The target is a bacterial DUF1993 domain-containing protein.

Target sequence: MKLSYFELTVPVVTKNLTNLKVIFLKGWDAAQAEGMSETVFLGQRLTEDMFSLSKQIQIATDIAKASPARLCGTDMITLEDNETTVAELVARIDKVIDHLTQYTPEQFEGAAERKIELSYMPGKFQFGKDFLPDFVLPNFFFHCTMAYALIRAQGVEIGKKDFVGSLKLHDKA

Starting nanobody, numbered sequentially along the chain: QVQLVESGGALVQPGGSLRLSCAASGFTIGSKAVRWYRQAPGKEREWVAGMNMGGLYASYEDSVKGRFTISRDDARNTVYLQMNSLKPEDTAVYYCNVKLRESYWGQGTQVTVSS

The predicted pose of the binder on its target:
């Protein structure tokens, strides 16, 4: 059995967005408990020249919505980057997860050879077989990890187990 | 034994400046997240300013942004709050907080802004 482009995209980003939502809400619970305002919480950065927590979530969700659509050659939902509240960002995550449920493995047939144009590299494209491991997965996990790190940097009690989440385990016997 | 001691609170006229210090002993502030809080009489304690773990980013409540600056001196194991353009509504006891797994608090230092 070999992993398909569906299996490496949709369930992967869905699971990791679900985990990130839990982490994000733990972060907000802790910020509220210490009296940090919502604006200050969402505006946290690792350093001045890195994106805020709200932007990290926006980018992670953009990658998650766009990657299956580009690999399948289908339309994607439109998301505006105008969230100013935790509730709006949670709704954004939920909207992307819900959108991802419509994909089927059959829609990814031909993804390996699909030409995917890159807006930041005009006149260039990647084949889907390169797009997924070179761009999608590193980029998605970078922004998920940054969101995790920003919350951890506030002293919130989260760790790698919160990020990785549940594992599909089988008994040896 | 872990201890945080705030100092530098004083009576000051509106428009004045103060620098608060928070000295840690029994542990290293190091990469820990640090906070300043304040509590006016009869009010709940409110978050004022914070610096993330590693000290690479500082954030402020809207009412003090642009007037207050949190900083730290790792060599002295001390956190500071520079308070400029002080207003009567800044009158409060100011508390230092250092957070890792556990939260450590100082006893507070009184800032009074009055003519």
């Amino acid at each position: 059995m070999k992993l398909s482009y569906f299996e490496l995209t949709v369930p992967v980003v869905t699971k990791n967005l679900t985990n990130l939502k839990v982490i994000f809400l733990k972060g907000w619970d802790a910020a509220q408990a210490e009296g940090m305002s919502e604006t200050v919480f969402l505006g946290q950065r690792l350093t001045e020249d890195m994106f805020s927590l709200s932007k990290q979530i926006q980018i992670a969700t953009d990658i998650a919505k766009a990657s299956p659509a580009r690999l399948c050659g289908t339309d994607m939902i439109t998301l505006e980057d105008n969230e100013t509240t935790v509730a709006e960002l949670v709704a954004r995550i939920d909207k992307v997860i819900d959108h991802l449920t419509q994909y089927t493995p059959e829609q990814f047939e031909g993804a390996a050879e699909r030409k995917i144009e890159l807006s930041y590299m005009p006149g260039k494209f990647q084949f889907g077989k390169d797009f997924l491991p070179d761009f999608v997965l590193p980029n998605f996990f970078f922004h998920c990890t940054m969101a995790y790190a920003l919350i951890r940097a506030q002293g919130v009690e989260i760790g790698k187990k919160d990020f990785v989440g549940s594992l599909k385990l089988h008994d040896k016997a | 034994q872990v201890q945080l001691v705030e100092s530098g609170g004083a009576l000051v006229q509106p428009g004045g400046s103060l620098r608060l210090s928070c000295a840690a002993s029994g542990f290293t502030i190091g990469s820990k997240a640090v906070r300043w809080y304040r509590q006016a009489p009869g009010k709940e304690r409110e978050w004022v300013a914070g610096m993330n773990m590693g000290g690479l980013y500082a954030s402020y409540e809207d009412s003090v942004k642009g007037r207050f600056t949190i900083s730290r001196d790792d060599a002295r194991n001390t956190v500071y709050l520079q308070m400029n353009s002080l207003k009567p509504e800044d009158t409060a006891v100011y508390y230092c907080n250092v957070k890792l797994r556990e939260s450590y608090w100082g006893q507070g230092t009184q800032v009074t802004v009055s003519s």

Every structure and outcome here is computed by prediction, not measured.

In the binder's CDR2, Asn52 hydrogen-bonds to target Arg45's backbone and touches Ala153, while Tyr57 bonds to target Gly43's backbone and lies against Gln44, Arg45, Thr47 and Glu48. Is N52Q+Y57F predicted to bind more strongly than the starting design, our first incumbent?

Result: No, it appears weaker. Gln52 bonds to target Gln44 instead, and Phe57 lacks the hydroxyl to engage Gly43. Losing these backbone bonds may hurt, but neither substitution is isolated.

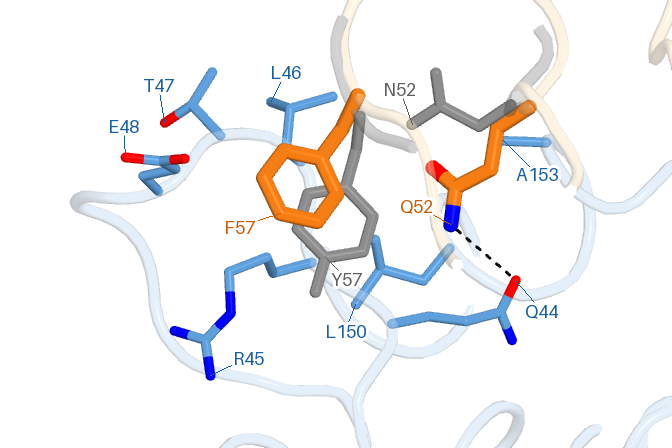
N52Q+Y57F near target Gln44, Arg45 and Ala153, with old side chains gray, new ones orange and target residues blue. Each close-up shows one of several predicted models, with close polar atoms joined by dashes; a bond that most other predictions lack is treated as absent in the text.

How does Y57E look, putting an acid in place of that same ring along the target's Gly43–Glu48 loop?

Result: Unremarkable, with predicted binding about unchanged. Glu57 gives up target Gly43 and Gln44 but still reaches Arg45, Thr47 and Glu48. A new bond to Glu48's backbone may compensate. Tyr57 stays.

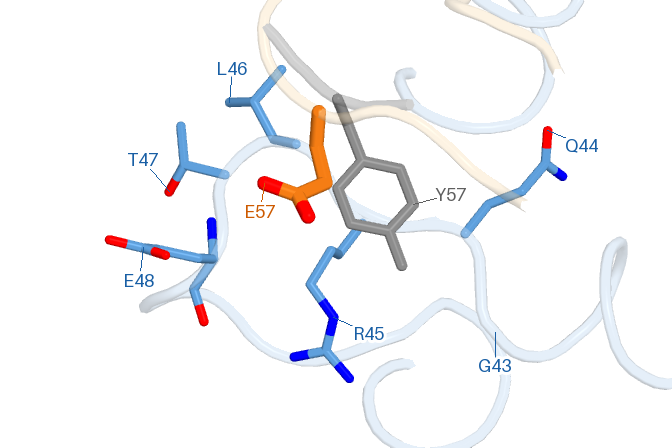
Y57E beside target Arg45, Thr47 and Glu48.

Binder Gly54 in CDR2 has no steady contact, and Arg101 in CDR3 only grazes target Glu157. Which should bind more strongly, G54F+R101F or the incumbent?

Result: The variant appears stronger and becomes the incumbent. Phe54 rests against target Leu46 and Ala153. Phe101 meets Arg152, Val156 and Glu157, and forms a backbone-to-backbone bond with Gly155. Burying more nonpolar surface plausibly helps, though the credit belongs to the pair.

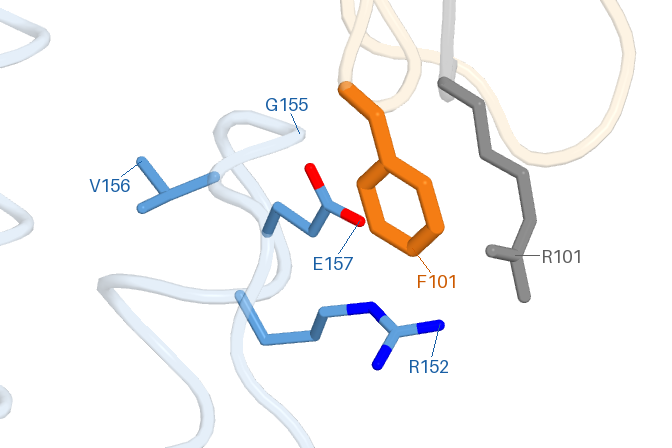
R101F beside target Arg152, Gly155, Val156 and Glu157.

Binder Leu56 in CDR2 leans on target Thr47. Where should L56Q rank against the incumbent?

Result: Below it in predicted binding. Gln56 still touches Thr47, so the contacts alone do not explain the drop. Perhaps a polar amide suits this spot less than leucine does.

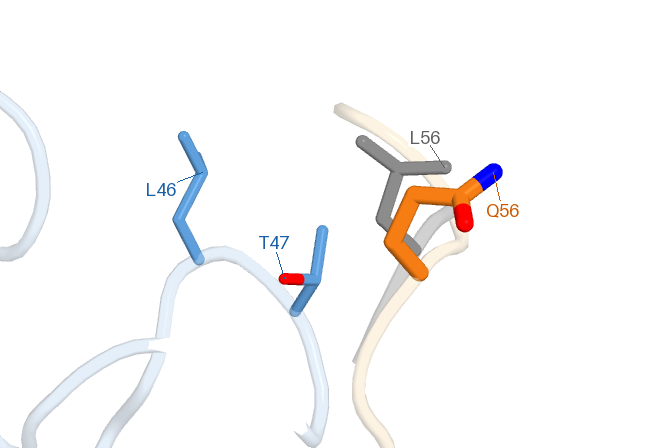
L56Q near target Leu46 and Thr47.

Binder Arg35 in CDR1 forms a salt bridge with target Glu34 and bonds to Gln154's backbone. Does R35Y weaken or strengthen the association?

Result: It weakens it in the prediction. Tyr35 keeps the backbone bond but has no positive charge for Glu34, the likely cost.

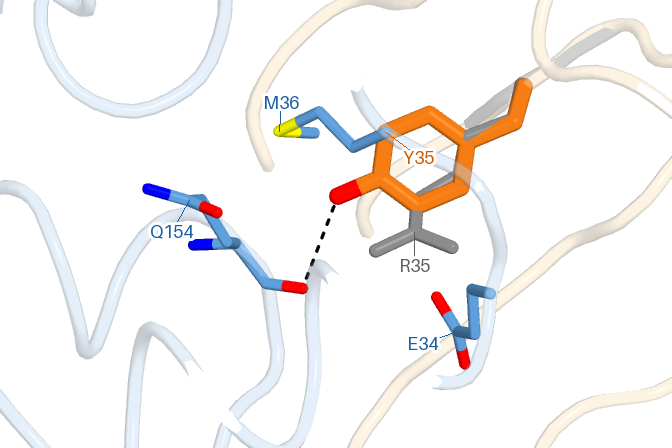
R35Y near target Glu34 and Gln154.

Binder Ser59 in CDR2 hydrogen-bonds to target Gln44. Any binding penalty from S59T?

Result: Yes, a predicted penalty. Thr59 only brushes target Val40 and Gln44, and binder Tyr57 loses its bond to Gly43. The added methyl may disturb a close fit.

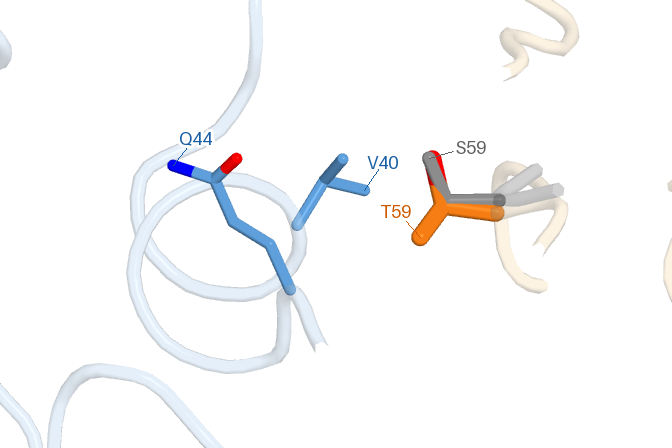
S59T near target Val40 and Gln44.

Now pair that change at the Gln44 contact with one at CDR3's Leu100, which skims target Gly155. Is S59T+L100R predicted to bind more strongly than the incumbent?

Result: No, it appears weaker. The Gln44 and Gly43 bonds vanish again, and Arg100 sits near target Arg152. Like charges may repel, but S59T already loses ground alone.

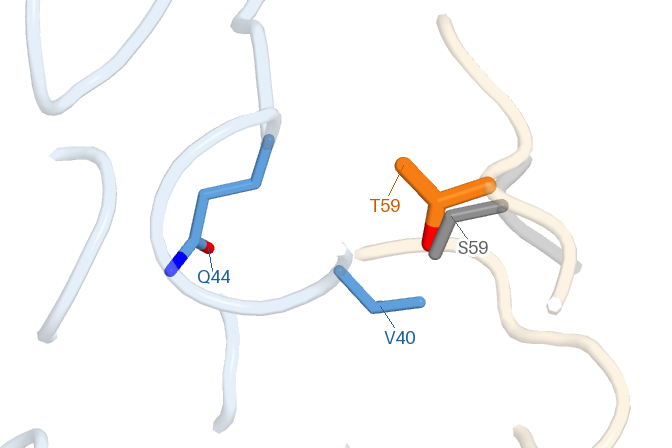
The S59T substitution of this pair, near target Val40 and Gln44.

Binder Gly30 in CDR1 makes no lasting contact with the target. How does G30R look?

Result: Promising: predicted binding improves, and this becomes the incumbent. Arg30 makes no lasting contact either, and binder Lys99 stops resting against target Glu34, so the contacts leave the gain unexplained.

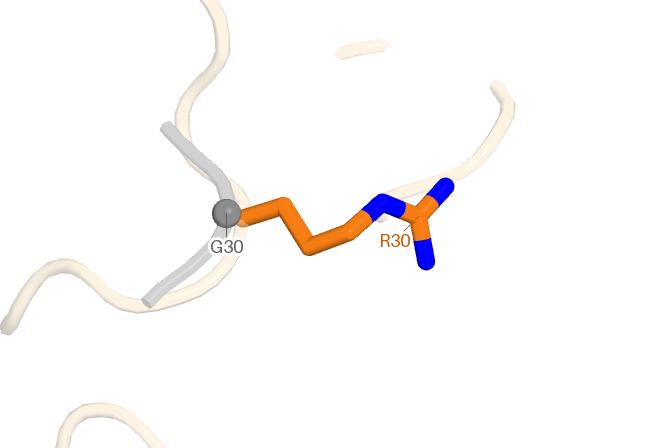
G30R, with no target residue near enough to draw.

Binder Phe101 touches target Arg152, Val156 and Glu157 and bonds to Gly155 through its backbone. Which should bind more strongly, F101L or the incumbent?

Result: Neither; the predictions look equivalent. Leu101 holds none of these contacts, suggesting that they are dispensable here. Phe101 is kept.

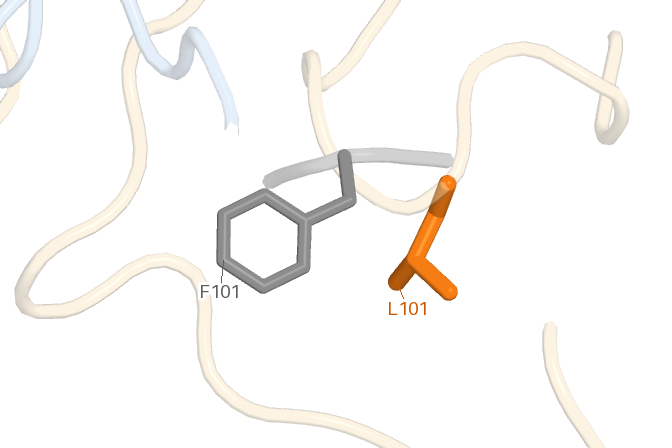
F101L, with the old binder laid onto the new pose and no target residue near enough to draw.

Binder Val34 in CDR1 has no steady target contact, and Leu100 only skims target Gly155. Where should V34T+L100N rank?

Result: Above the incumbent in predicted binding, so both substitutions carry forward. Asn100 hydrogen-bonds to target Arg152, which binder Met53 now touches too, while Thr34 stays out of contact. A neutral hydrogen-bond acceptor suits arginine, but this round cannot separate the two changes.

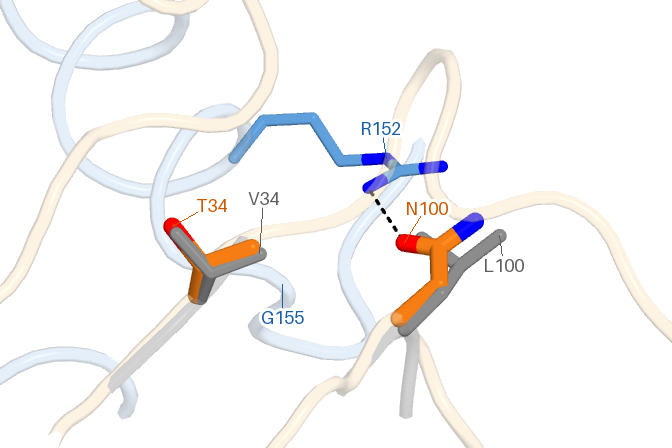
V34T+L100N, with target Arg152 and Gly155.

Binder Ala33 in CDR1 lies against target Gln154, and Arg35 bonds to Gln154 while pairing with Glu34. Does A33S+R35H weaken or strengthen the association?

Result: It is predicted to weaken it greatly. Ser33 adds a bond to Gln154's backbone, but His35 forms no salt bridge, and binder Trp47 lets go of target Glu34. The loosened hold on that acid is a plausible cause.

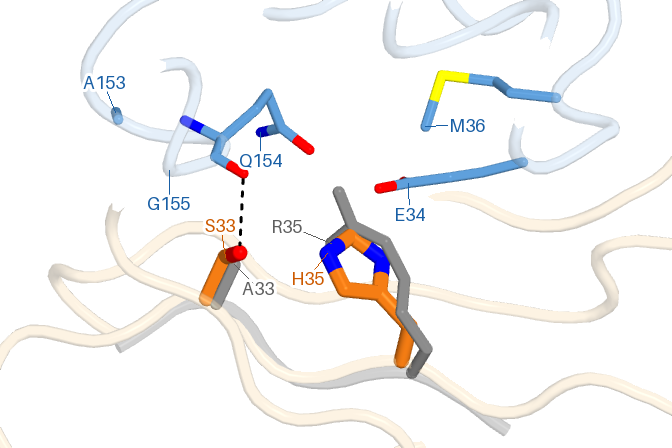
A33S+R35H near target Glu34 and Gln154.

Binder Ala33 meets target Gln154, while Asn52 now bonds to the backbones of target Arg45 and Leu46 and touches Ala153. Any binding penalty from A33I+N52F?

Result: Yes, a large predicted penalty. The variant cannot be placed reliably on the target, so its contacts are uncertain. Either bulkier side chain might crowd the interface.

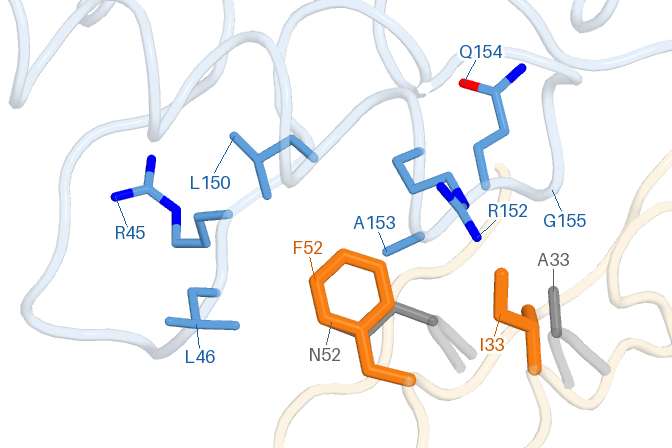
A33I+N52F near target Arg45, Leu46, Ala153 and Gln154.

Return to binder Arg35, the partner of target Glu34 and Gln154. Is R35H alone predicted to bind more strongly?

Result: No, it appears far weaker, so this substitution could account for the drop with A33S+R35H. Short and mostly uncharged, His35 only grazes target Met36 and Gln154. Binder Tyr37 and Trp47 also lose bonds to Glu34, and a new one from Ser103 evidently cannot compensate.

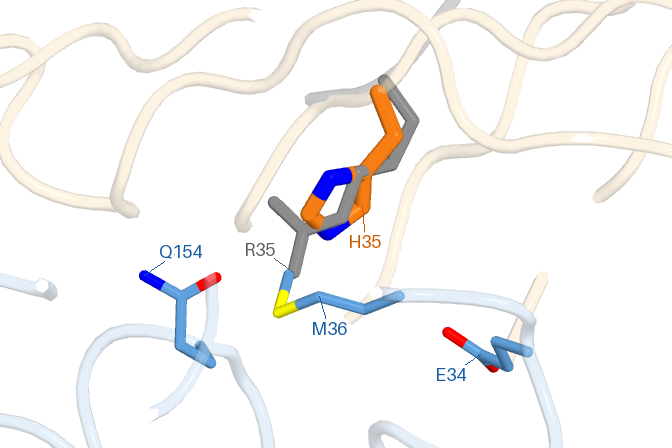
R35H near target Glu34, Met36 and Gln154.

Binder Asn52 and Tyr57 hold the target loop through the backbones of Gly43, Arg45 and Leu46. How does N52L+Y57K look?

Result: Poor; predicted binding deteriorates. Leu52 touches target Leu46, Ala153 and Gln154, and Lys57 gains a salt bridge with Glu48. Those gains may not repay the lost backbone bonds, though neither change is tested alone.

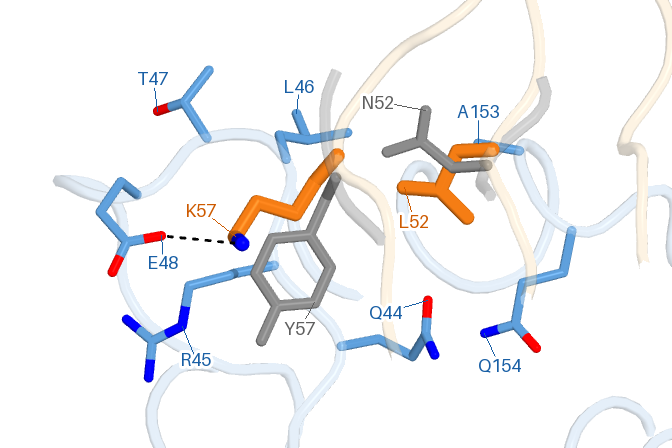
N52L+Y57K near target Leu46, Glu48 and Ala153.

Binder Tyr57 stretches from target Gly43 to Glu48. Which should bind more strongly, Y57V or the incumbent?

Result: The incumbent, by a wide predicted margin. Val57 touches only target Arg45 and Thr47, and binder Trp47 loses its hold on Glu34. Since glutamate was tolerated in the starting design, reach and hydrogen bonding may matter more here than a ring.

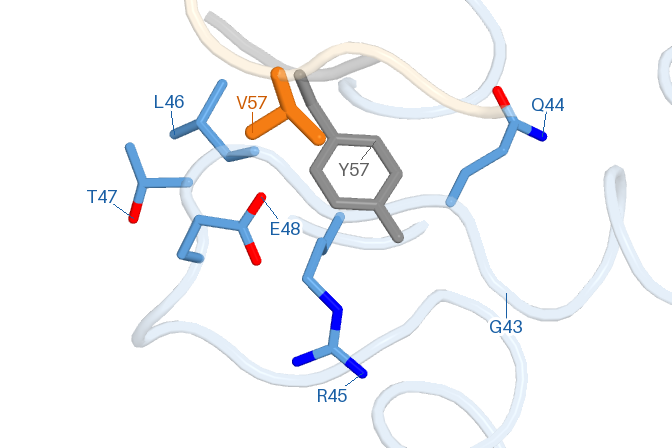
Y57V beside target Arg45, Thr47 and Glu48.

Consider binder Arg35 again, linking target Glu34 and Gln154. Where should R35P rank?

Result: Below the incumbent in predicted binding. Pro35 makes no steady contact, and binder Tyr37 and Trp47 each lose a bond to Glu34. As with tyrosine and histidine, the missing salt bridge probably matters, though the contacts do not explain why histidine fares worst.

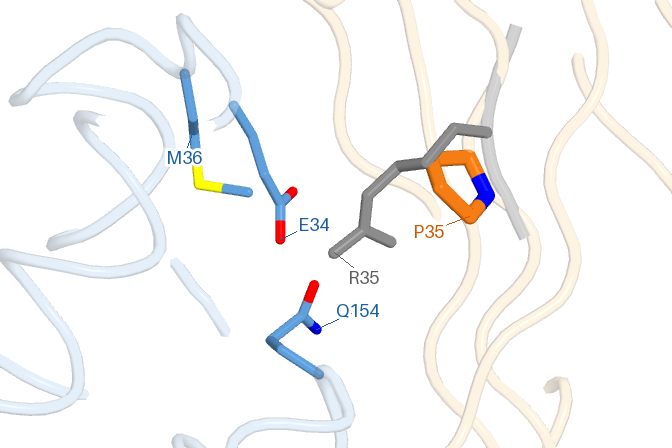
R35P near target Glu34 and Gln154.

Binder Lys99 in CDR3 also forms a salt bridge with target Glu34. Does K99R weaken or strengthen the association?

Result: It is predicted to do neither. Arg99 keeps the bridge and lies against Glu34, so either positive side chain seems to serve. Lys99 stays.

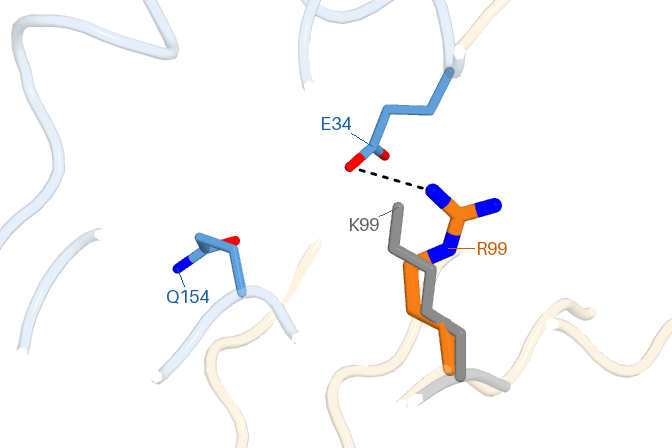
K99R near target Glu34 and Gln154.

The best design carries G30R+V34T+G54F+L100N+R101F. It is predicted to bind far better than the start, with a confidently modelled interface.

Final sequence: QVQLVESGGALVQPGGSLRLSCAASGFTIRSKATRWYRQAPGKEREWVAGMNMFGLYASYEDSVKGRFTISRDDARNTVYLQMNSLKPEDTAVYYCNVKNFESYWGQGTQVTVSS

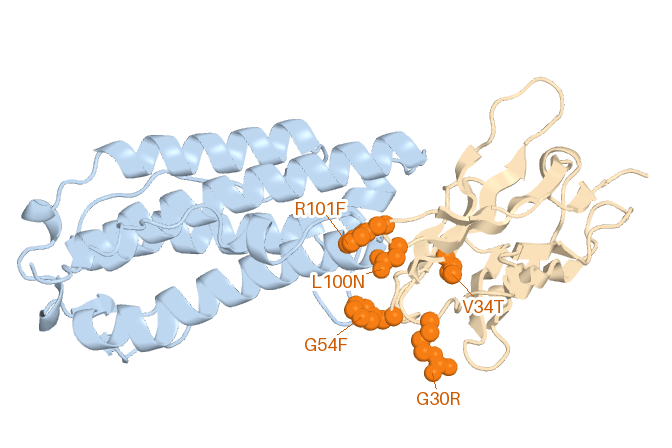
The final complex, with the target pale blue, the binder pale orange and side chains that differ from the start as orange spheres.

So what does this target want? Around its Glu34, the predictions favor arginine at binder position 35 and the framework's Tyr37 and Trp47, with lysine or arginine at 99. Along its Gly43–Glu48 loop, they favor leucine at binder position 56, a small serine at 59 and a long, hydrogen-bonding side chain at 57. Asn52 and Ala33 are worth keeping, although they were only changed in pairs.

Near the target's Leu46, Arg152 and Ala153, the favored design offers a nonpolar Phe54 and a neutral, polar Asn100, each gained alongside another substitution. Binder position 101 accepts phenylalanine or leucine, and Arg30 helps without evident contact. The predictions argue against giving up Arg35's salt bridge, placing glutamine at 56, threonine at 59 or valine at 57, and enlarging 33 and 52 together.